The surface of Methyl-CpG-binding domain protein 4 (MBD4) that this binder covers is largely greasy. Leucines, isoleucines and aromatic side chains, most of them on helices, make up much of it, with lysines, histidines and an aspartate among them. MBD4 is a DNA repair enzyme that acts on mismatches at CpG sites, and the sequence here may be only one domain of it.

Target sequence: MSRSGIKLLEHMRKIGRSVKKILADFFVKFPTPQATLAAEPSDISKILTPLGLQDKKARIILRFCDEYINKNWKYPIQLHGIGKYGNDSYRIFCVNEWKQVSPKDHMLEKYHEWLKTTFR

The binder is a 68-residue minibinder with three helices.

Starting binder sequence: MSEFEKIMKKAAKENSTEMIKFLFLFGAEEVYYEKLEELEDIEDEEEYNEKKFEVNGQFLFILFVLIP

Predicted structure:
């Protein structure tokens, strides 16, 4: 491992810890879809600023949360803002239907292959 | 070499996009299971399912908003 490779691995570990902290902080601020829906749109946009497109993302999230709570649905692809990636993730992680899922996302595919080799 | 280490090296060589997706997916999974662990002591099945429904919603939120 070259010196440049060692520094890069250290940088990626730091990013990973930062990502987990950001996710945990979001759960503190918005612990439920109901709490998210009750928040001011500007408060949602503000916390999303580091990701960019924060106003658009806030509108999408608010509509998603409303539909998640109030719409009659079975799979989240029926909800605003959810595509194949989110629907596949839900079926893999939330309802244990991974054997029926064929992910197209490269990283989700990698995880799915791990499940297949681990739990045959 | 672990599958995680291989993915990290590949992402570093190609572009941060796949690395960022992997880190968010991995981090989101860890946070999700930590939240599910908080529900383990709930004995009432209806209360457990209601709490899990809430946690699942925020997990989906994370996937859309935070994973590029």
């Amino acid at each position: 491992m070259s010196r440049s490779g060692i520094k890069l691995l250290e940088h990626m570990r730091k990013i990973g810890r930062s990502v987990k902290k950001i996710l945990a902080d979001f759960f503190v601020k918005f612990p439920t879809p109901q709490a998210t829906l009750a928040a001011e749109p500007s408060d949602i946009s503000k916390i999303l600023t580091p990701l960019g497109l924060q106003d658009k993302k806030a509108r999408i999230i608010l509509r998603f949360c409303d539909e998640y709570i109030n719409k009659n649905w079975k799979y989240p692809i029926q909800l605003h803002g959810i595509g194949k990636y989110g629907n596949d993730s839900y079926r893999i992680f939330c309802v244990n239907e991974w054997k029926q899922v064929s992910p197209k996302d490269h990283m989700l595919e990698k995880y799915h292959e791990w499940l297949k080799t681990t739990f045959r | 070499m672990s599958e995680f280490e291989k993915i990290m090296k590949k992402a570093a060589k190609e572009n941060s996009t796949e690395m960022i997706k992997f880190l968010f997916l991995f981090g989101a999974e860890e946070v999700y299971y930590e939240k599910l662990e908080e529900l383990e002591d709930i004995e009432d099945e209806e209360e457990y399912n209601e709490k899990k429904f809430e946690v699942n919603g925020q997990f989906l939120f994370i996937l859309f908003v935070l994973i590029p």

Every structure and every binding result below comes from computation; nothing was measured.

In the starting design, helix 2 of the binder places L23 against the target's I15, F24 against V19 and L23, and L25 against F93 and L108. Its charged residues pair up too: binder E30 with target K20, and binder K21 with target D105. From helix 3, binder F53 lies against target Y68 and W73, L60 meets F64, Y68, P76 and Y90, and I62 meets L23 and F27.

Each variant below is built on the baseline, meaning the best design so far. The baseline changes only when a variant is predicted to beat it.

## Variant 1: L66W

Predicted binding is about level with the baseline, which stays as it is. L66, on the binder's helix 3, sits against target L23, F26 and L51, and W66 touches the same three. Nearby, binder I62 picks up F26. Tryptophan is larger but still hydrophobic, which probably explains why this greasy spot accepts it without a clear gain.

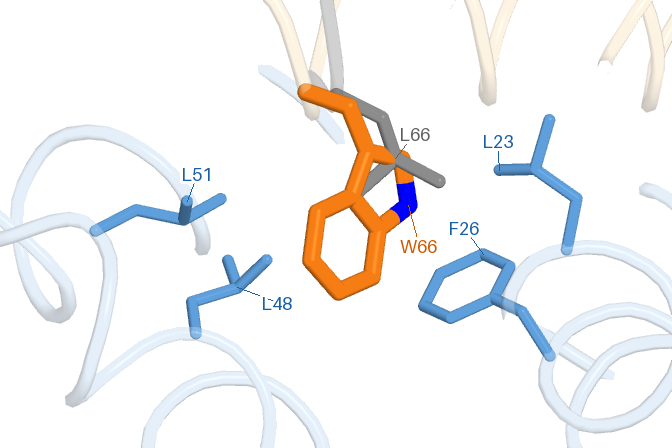
Close-up of L66W, with the old side chain in gray, the new one in orange and target residues L23, F26, L48 and L51 in blue. Only one of the repeated predictions is pictured each time, with dashes for its possible hydrogen bonds; the discussion ignores those that don't recur across predictions.

## Variant 2: K10R

This mutation leaves predicted affinity roughly unchanged, so it is not carried forward. K10, on helix 1, has no lasting contact with the target. R10 gains one, lying against target H11 and hydrogen-bonding to it. Elsewhere, binder L66 loses its contact with L51. The positive charge is kept, and the new contact seems to add little overall.

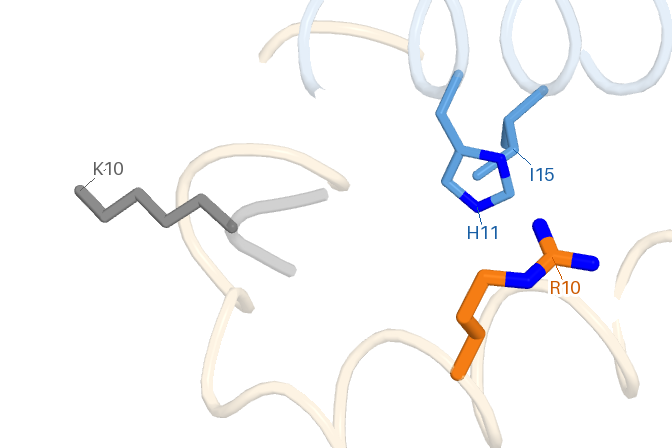
Close-up of K10R, with the old binder laid onto the new pose and target residues H11 and I15 drawn.

## Variant 3: E30D, K35E

The pair is predicted to weaken binding, and the baseline stands. In the baseline, E30 forms a salt bridge with target K20, and K35 rests against target F27; both are on helix 2. The model gives no reliable placement for the variant, so its new contacts can't be read. Aspartate is shorter than glutamate and may reach K20 less well, but K35E reverses a charge at the same time, and the two effects can't be separated.

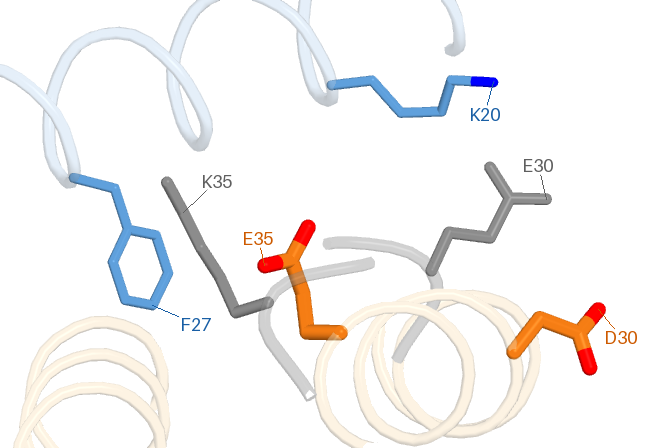
Close-up of E30D and K35E, with the variant laid onto the earlier design's pose and target residues K20 and F27 drawn.

## Variant 4: Y32I, F53L

This is a poorer predicted binder than the baseline, which is kept. Y32, on helix 2, sits against target F93 and C94. F53, on helix 3, lies against Y68 and W73, and its backbone hydrogen-bonds to Y68. Both mutations replace an aromatic ring with a smaller aliphatic side chain, which probably costs contact area. The variant's pose is too uncertain to show which loss matters more.

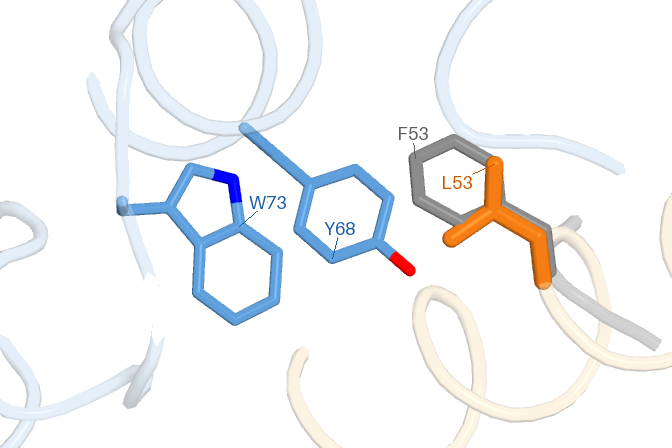
Close-up of F53L beside target residues Y68 and W73.

## Variant 5: L25Y, Y32R

Predicted binding is weaker, and neither mutation is kept. L25 is a helix 2 leucine set against target F93 and L108, and Y32 touches F93 and C94. Tyrosine is bulkier and more polar than leucine, so it may fit poorly at position 25. That is only an inference, because Y32R changes the same helix and the model finds no dependable pose.

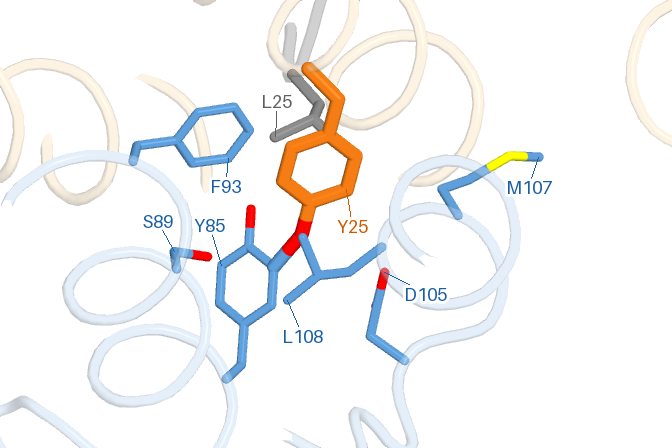
Close-up of L25Y, with target residues Y85, S89, F93, D105, M107 and L108 drawn.

## Variant 6: E3Y, F53Y

The modelled interaction gets weaker, so the baseline doesn't move. E3, on helix 1, has no steady contact to lose. F53 has its place against target Y68 and W73. F53Y keeps the ring but adds a polar hydroxyl, which may be unwelcome in a hydrophobic contact. With no trustworthy pose and two mutations together, E3Y can't be cleared of blame.

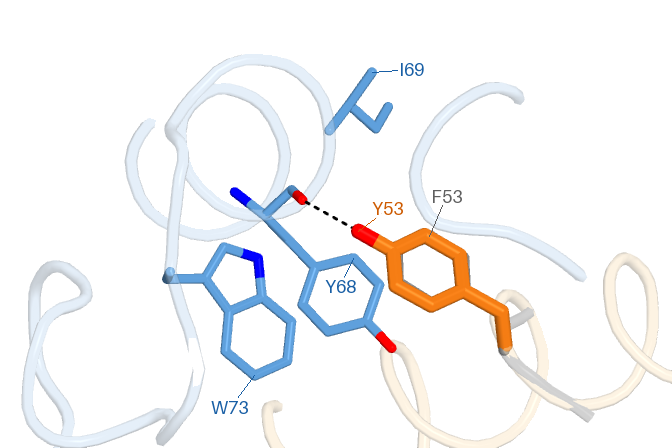
Close-up of F53Y with target residues Y68, I69 and W73.

## Variant 7: L25I, Y32F

Predicted affinity is lower here, and the baseline remains. L25 and Y32 both contact target F93, with L108 also touching L25 and C94 also touching Y32. The replacements are hydrophobic and close in size to the originals, so the known contacts don't explain the drop. The variant's own placement is unreliable, which leaves the cause open.

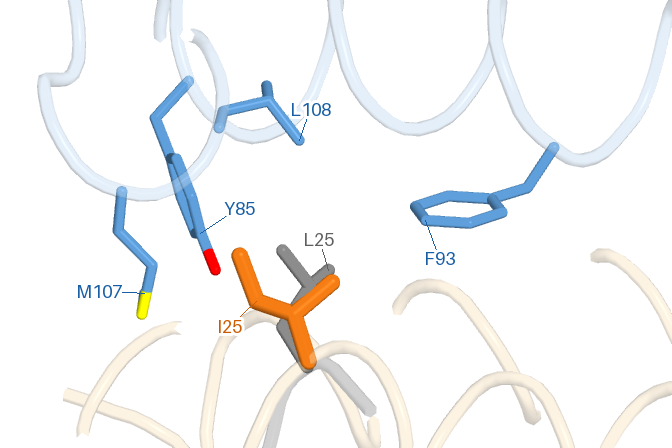
Close-up of L25I, showing target residues Y85, F93, M107 and L108.

## Variant 8: K35R, F53D

This double mutation makes a poorer predicted binder and is dropped. K35R keeps a positive charge at a position that rests against target F27. F53D is the more drastic change, putting a small, negatively charged side chain where a phenylalanine meets Y68 and W73. Placing a charge against those rings is probably unfavorable, though the pose is again unclear and the two mutations aren't tested apart.

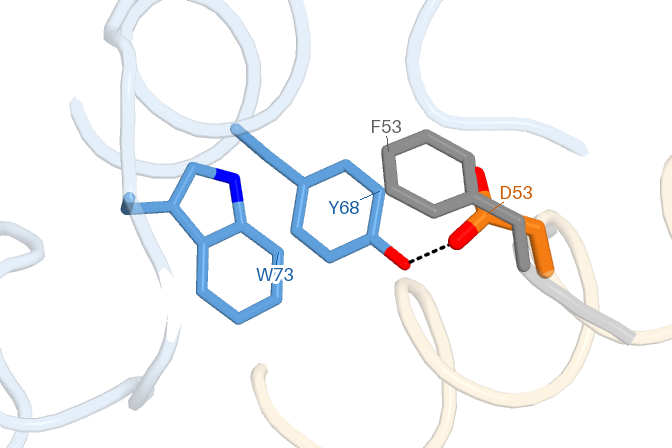
Close-up of F53D near target residues Y68 and W73.

## Variant 9: F24Y, Q58E

Binding is predicted to weaken, so the baseline holds. F24, on helix 2, packs among target V19 and L23. Q58, on helix 3, touches F27, P31, T32 and P33, and its side chain hydrogen-bonds to T36 and to the backbone of F30. Q58E brings in a negative charge that may upset this neutral network. F24Y adds a hydroxyl in a greasy spot, and without a dependable pose either could be responsible.

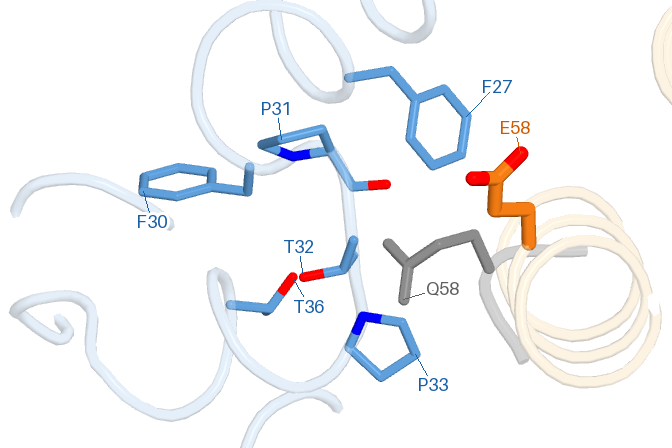
Close-up of Q58E, with target residues F27, F30, P31, T32, P33 and T36 drawn.

## Variant 10: L23I, N56Q

The prediction hardly moves, and the baseline is unchanged. I23, on helix 2, still sits against target I15, as L23 does. On helix 3, N56 contacts C94, while Q56 only grazes Y68, Y90 and C94. Binder E29 loses its contacts with Y111, and K21 gains one with Y85. Both mutations preserve the character of the side chain, which fits the near-level result.

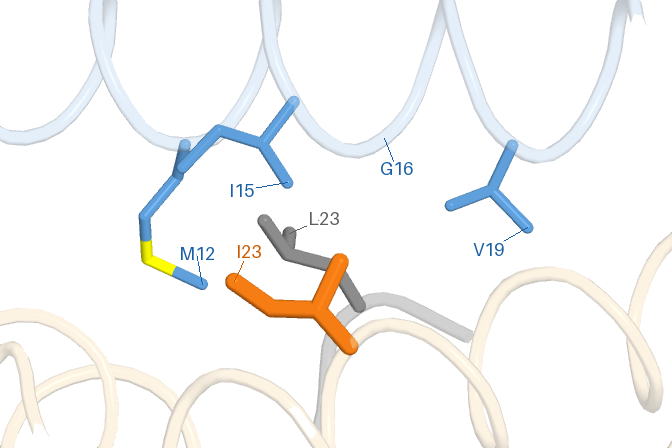
Close-up of L23I, with target residues M12, I15, G16 and V19 drawn.

## Variant 11: Y32R, F64L

Predicted binding is much stronger, and both mutations join the baseline. R32 keeps contact with target C94, and its side chain hydrogen-bonds to the backbone of F93. On helix 3, F64 rests on G81 and I82, while L64 also reaches I60 and F64 of the target. The smaller leucine may settle better among these residues. The whole pose shifts, however, and Y32R also appears in the weaker variant 5, so the gain belongs to the pair.

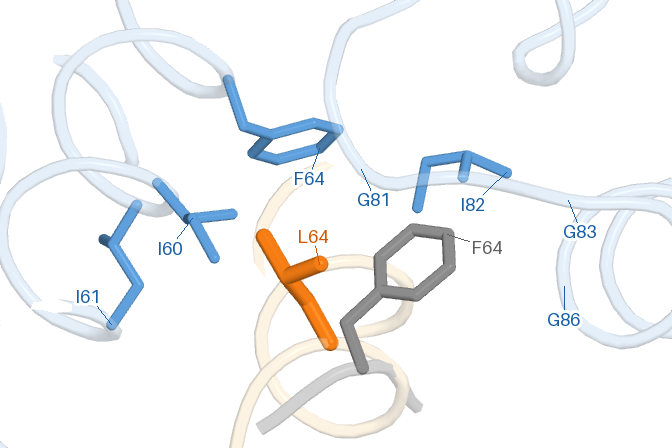
Close-up of F64L with target residues I60, I61, F64, G81, I82, G83 and G86.

## Variant 12: K9R

There is no real change in predicted binding, and K9 stays. This helix 1 residue has no steady contact with the target as lysine or as arginine. The swap also keeps the positive charge, so a flat result is unsurprising.

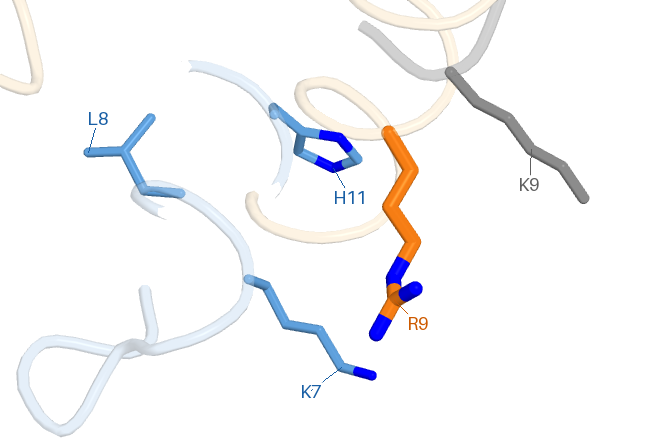
Close-up of K9R, with target residues K7, L8 and H11 drawn.

## Variant 13: E5Q

This single mutation gives a better predicted binder, and Q5 enters the baseline. E5, on helix 1, has no lasting contact, and Q5 only lightly meets target P50. Elsewhere, binder V31 and K35 gain contact with F27, and L66 with F26. Losing a negative charge beside a nonpolar proline may help, but such a light touch doesn't fully explain the gain.

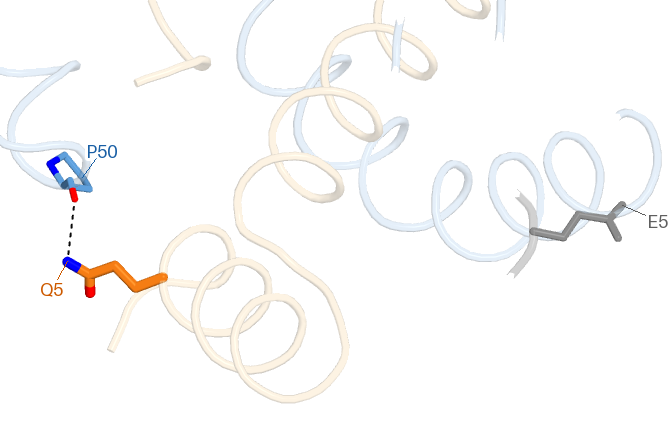
Close-up of E5Q, with the old binder laid onto the new pose and target residue P50 drawn.

## Variant 14: R32Y, I62L

The modelled interaction becomes far weaker, so R32 and I62 both stay. Y32 still touches target C94 but lacks arginine's hydrogen bond to the backbone of F93. L62, on helix 3, keeps the contacts of I62 with L23 and F27. The lost hydrogen bond is a likely contributor, though I62L can't be ruled out.

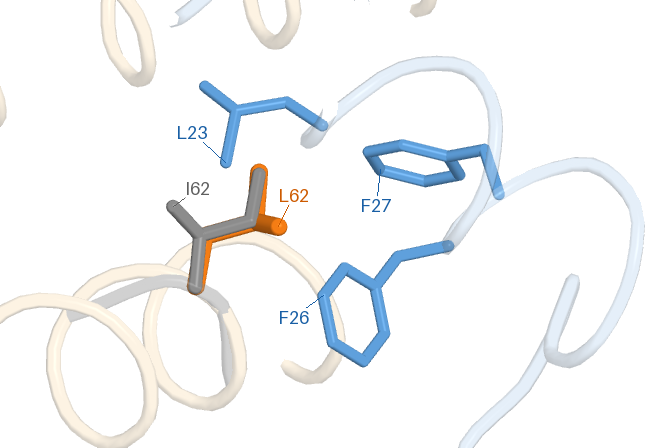
Close-up of I62L with target residues L23, F26 and F27.

## Variant 15: F24L, G27I

Together these mutations are predicted to strengthen binding by a large margin, and both are carried forward. On helix 2, F24 sits against target V19, whereas L24 only brushes I15. G27 barely meets V19 and L23, while I27 lies firmly against I15 and G16. On helix 1, binder F4 gains V19. The extra hydrophobic side chain at position 27 probably helps, but F24L is never tested without it.

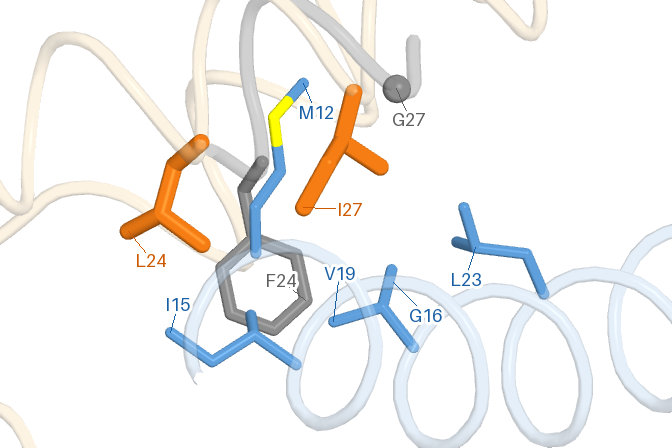
Close-up of F24L and G27I, with target residues M12, I15, G16, V19 and L23 drawn.

## Variant 16: N15Y, K35F

Predicted affinity stays about where it was, and the baseline is kept. N15, in the loop after helix 1, lightly touches target L8 and H11, and Y15 contacts both more fully. F35 remains against F27, just as K35 does. The added aromatic surface apparently brings no overall benefit, and the contacts don't say why.

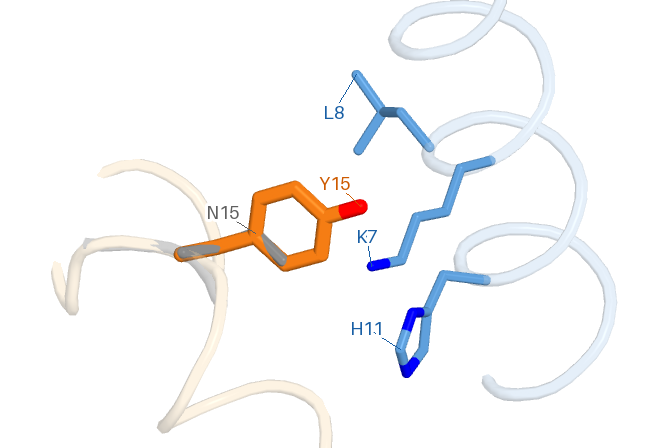
Close-up of N15Y with target residues K7, L8 and H11.

## Variant 17: K52A, E54Y

The outcome is near level once more, so neither mutation is adopted. On helix 3, K52 grazes target C94, and A52 loses that touch. E54 lies against T32 and P33, while Y54 keeps P33 and hydrogen-bonds to Q34. Binder Q58 loses its hydrogen bond to the backbone of P31. Small gains and losses may roughly cancel.

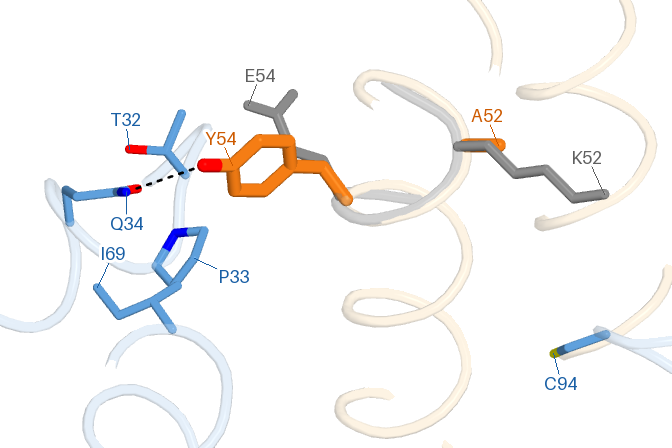
Close-up of K52A and E54Y, with target residues T32, P33, Q34, I69 and C94 drawn.

## Variant 18: K21M

Swapping this helix 2 lysine for methionine leaves predicted binding much the same, and K21 stays. M21 keeps the contact with target Y85 and the backbone hydrogen bond to it, but loses the salt bridge with D105. Binder E18 now touches D105 and hydrogen-bonds to the backbone of H106. The remaining contacts may make up for the lost charge pair.

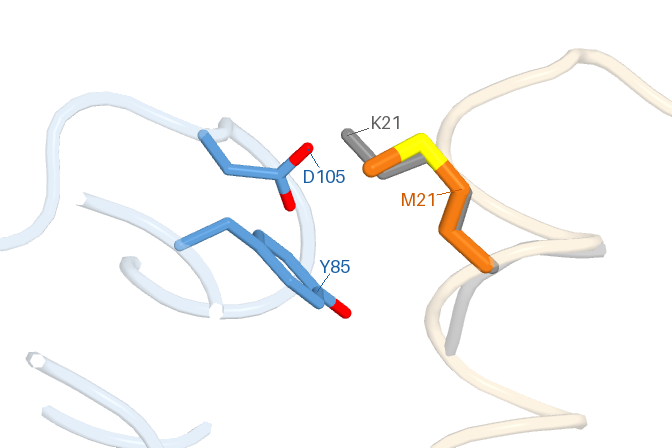
Close-up of K21M beside target residues Y85 and D105.

## The final design and what this target wants

The best design is the baseline after variant 15, carrying E5Q, F24L, G27I, Y32R and F64L. It is a much stronger predicted binder than the starting design, and its modelled interface is confident.

Final binder sequence: MSEFQKIMKKAAKENSTEMIKFLLLFIAEEVRYEKLEELEDIEDEEEYNEKKFEVNGQFLFILLVLIP

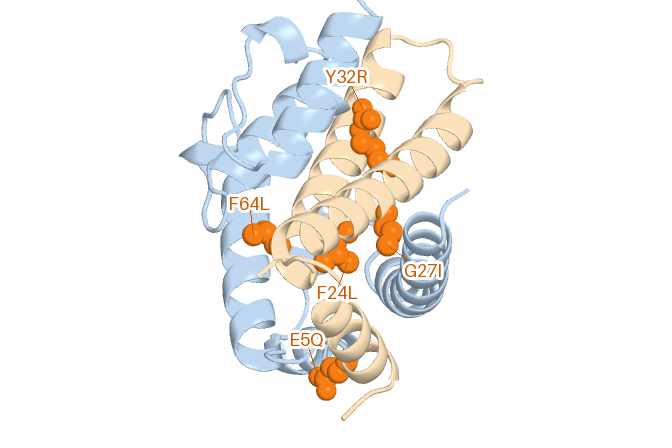
The whole final complex, with the target in pale blue, the binder in pale orange and the side chains that differ from the start as orange spheres.

The predictions favor hydrophobic side chains across the middle of helix 2 and along helix 3. Isoleucine at 27 suits target I15 and G16, and leucine at 64 suits I60, I61, F64, G81 and I82, although each arrived with a partner mutation. Leucine at 25 and phenylalanine at 53 look worth keeping: two replacements at 25 and three at 53 all came out weaker, though always in pairs.

Polar groups need more specific places. Arginine at 32 is favored for its hydrogen bond to the backbone of F93, with the caution that it also appeared in one weaker pair. Glutamate at 30 pairs with target K20, and shortening it is a risk. Neutral glutamine is the safer choice at 58, and at 5 it is the one improvement seen from a single mutation.

What to avoid, as far as these paired tests can show, is a charge at 53 or 58, or a polar ring at 25. Positions 9, 10, 21 and 66 tolerate the single swaps tested, so new contacts there, or even a lost salt bridge, need not change the prediction.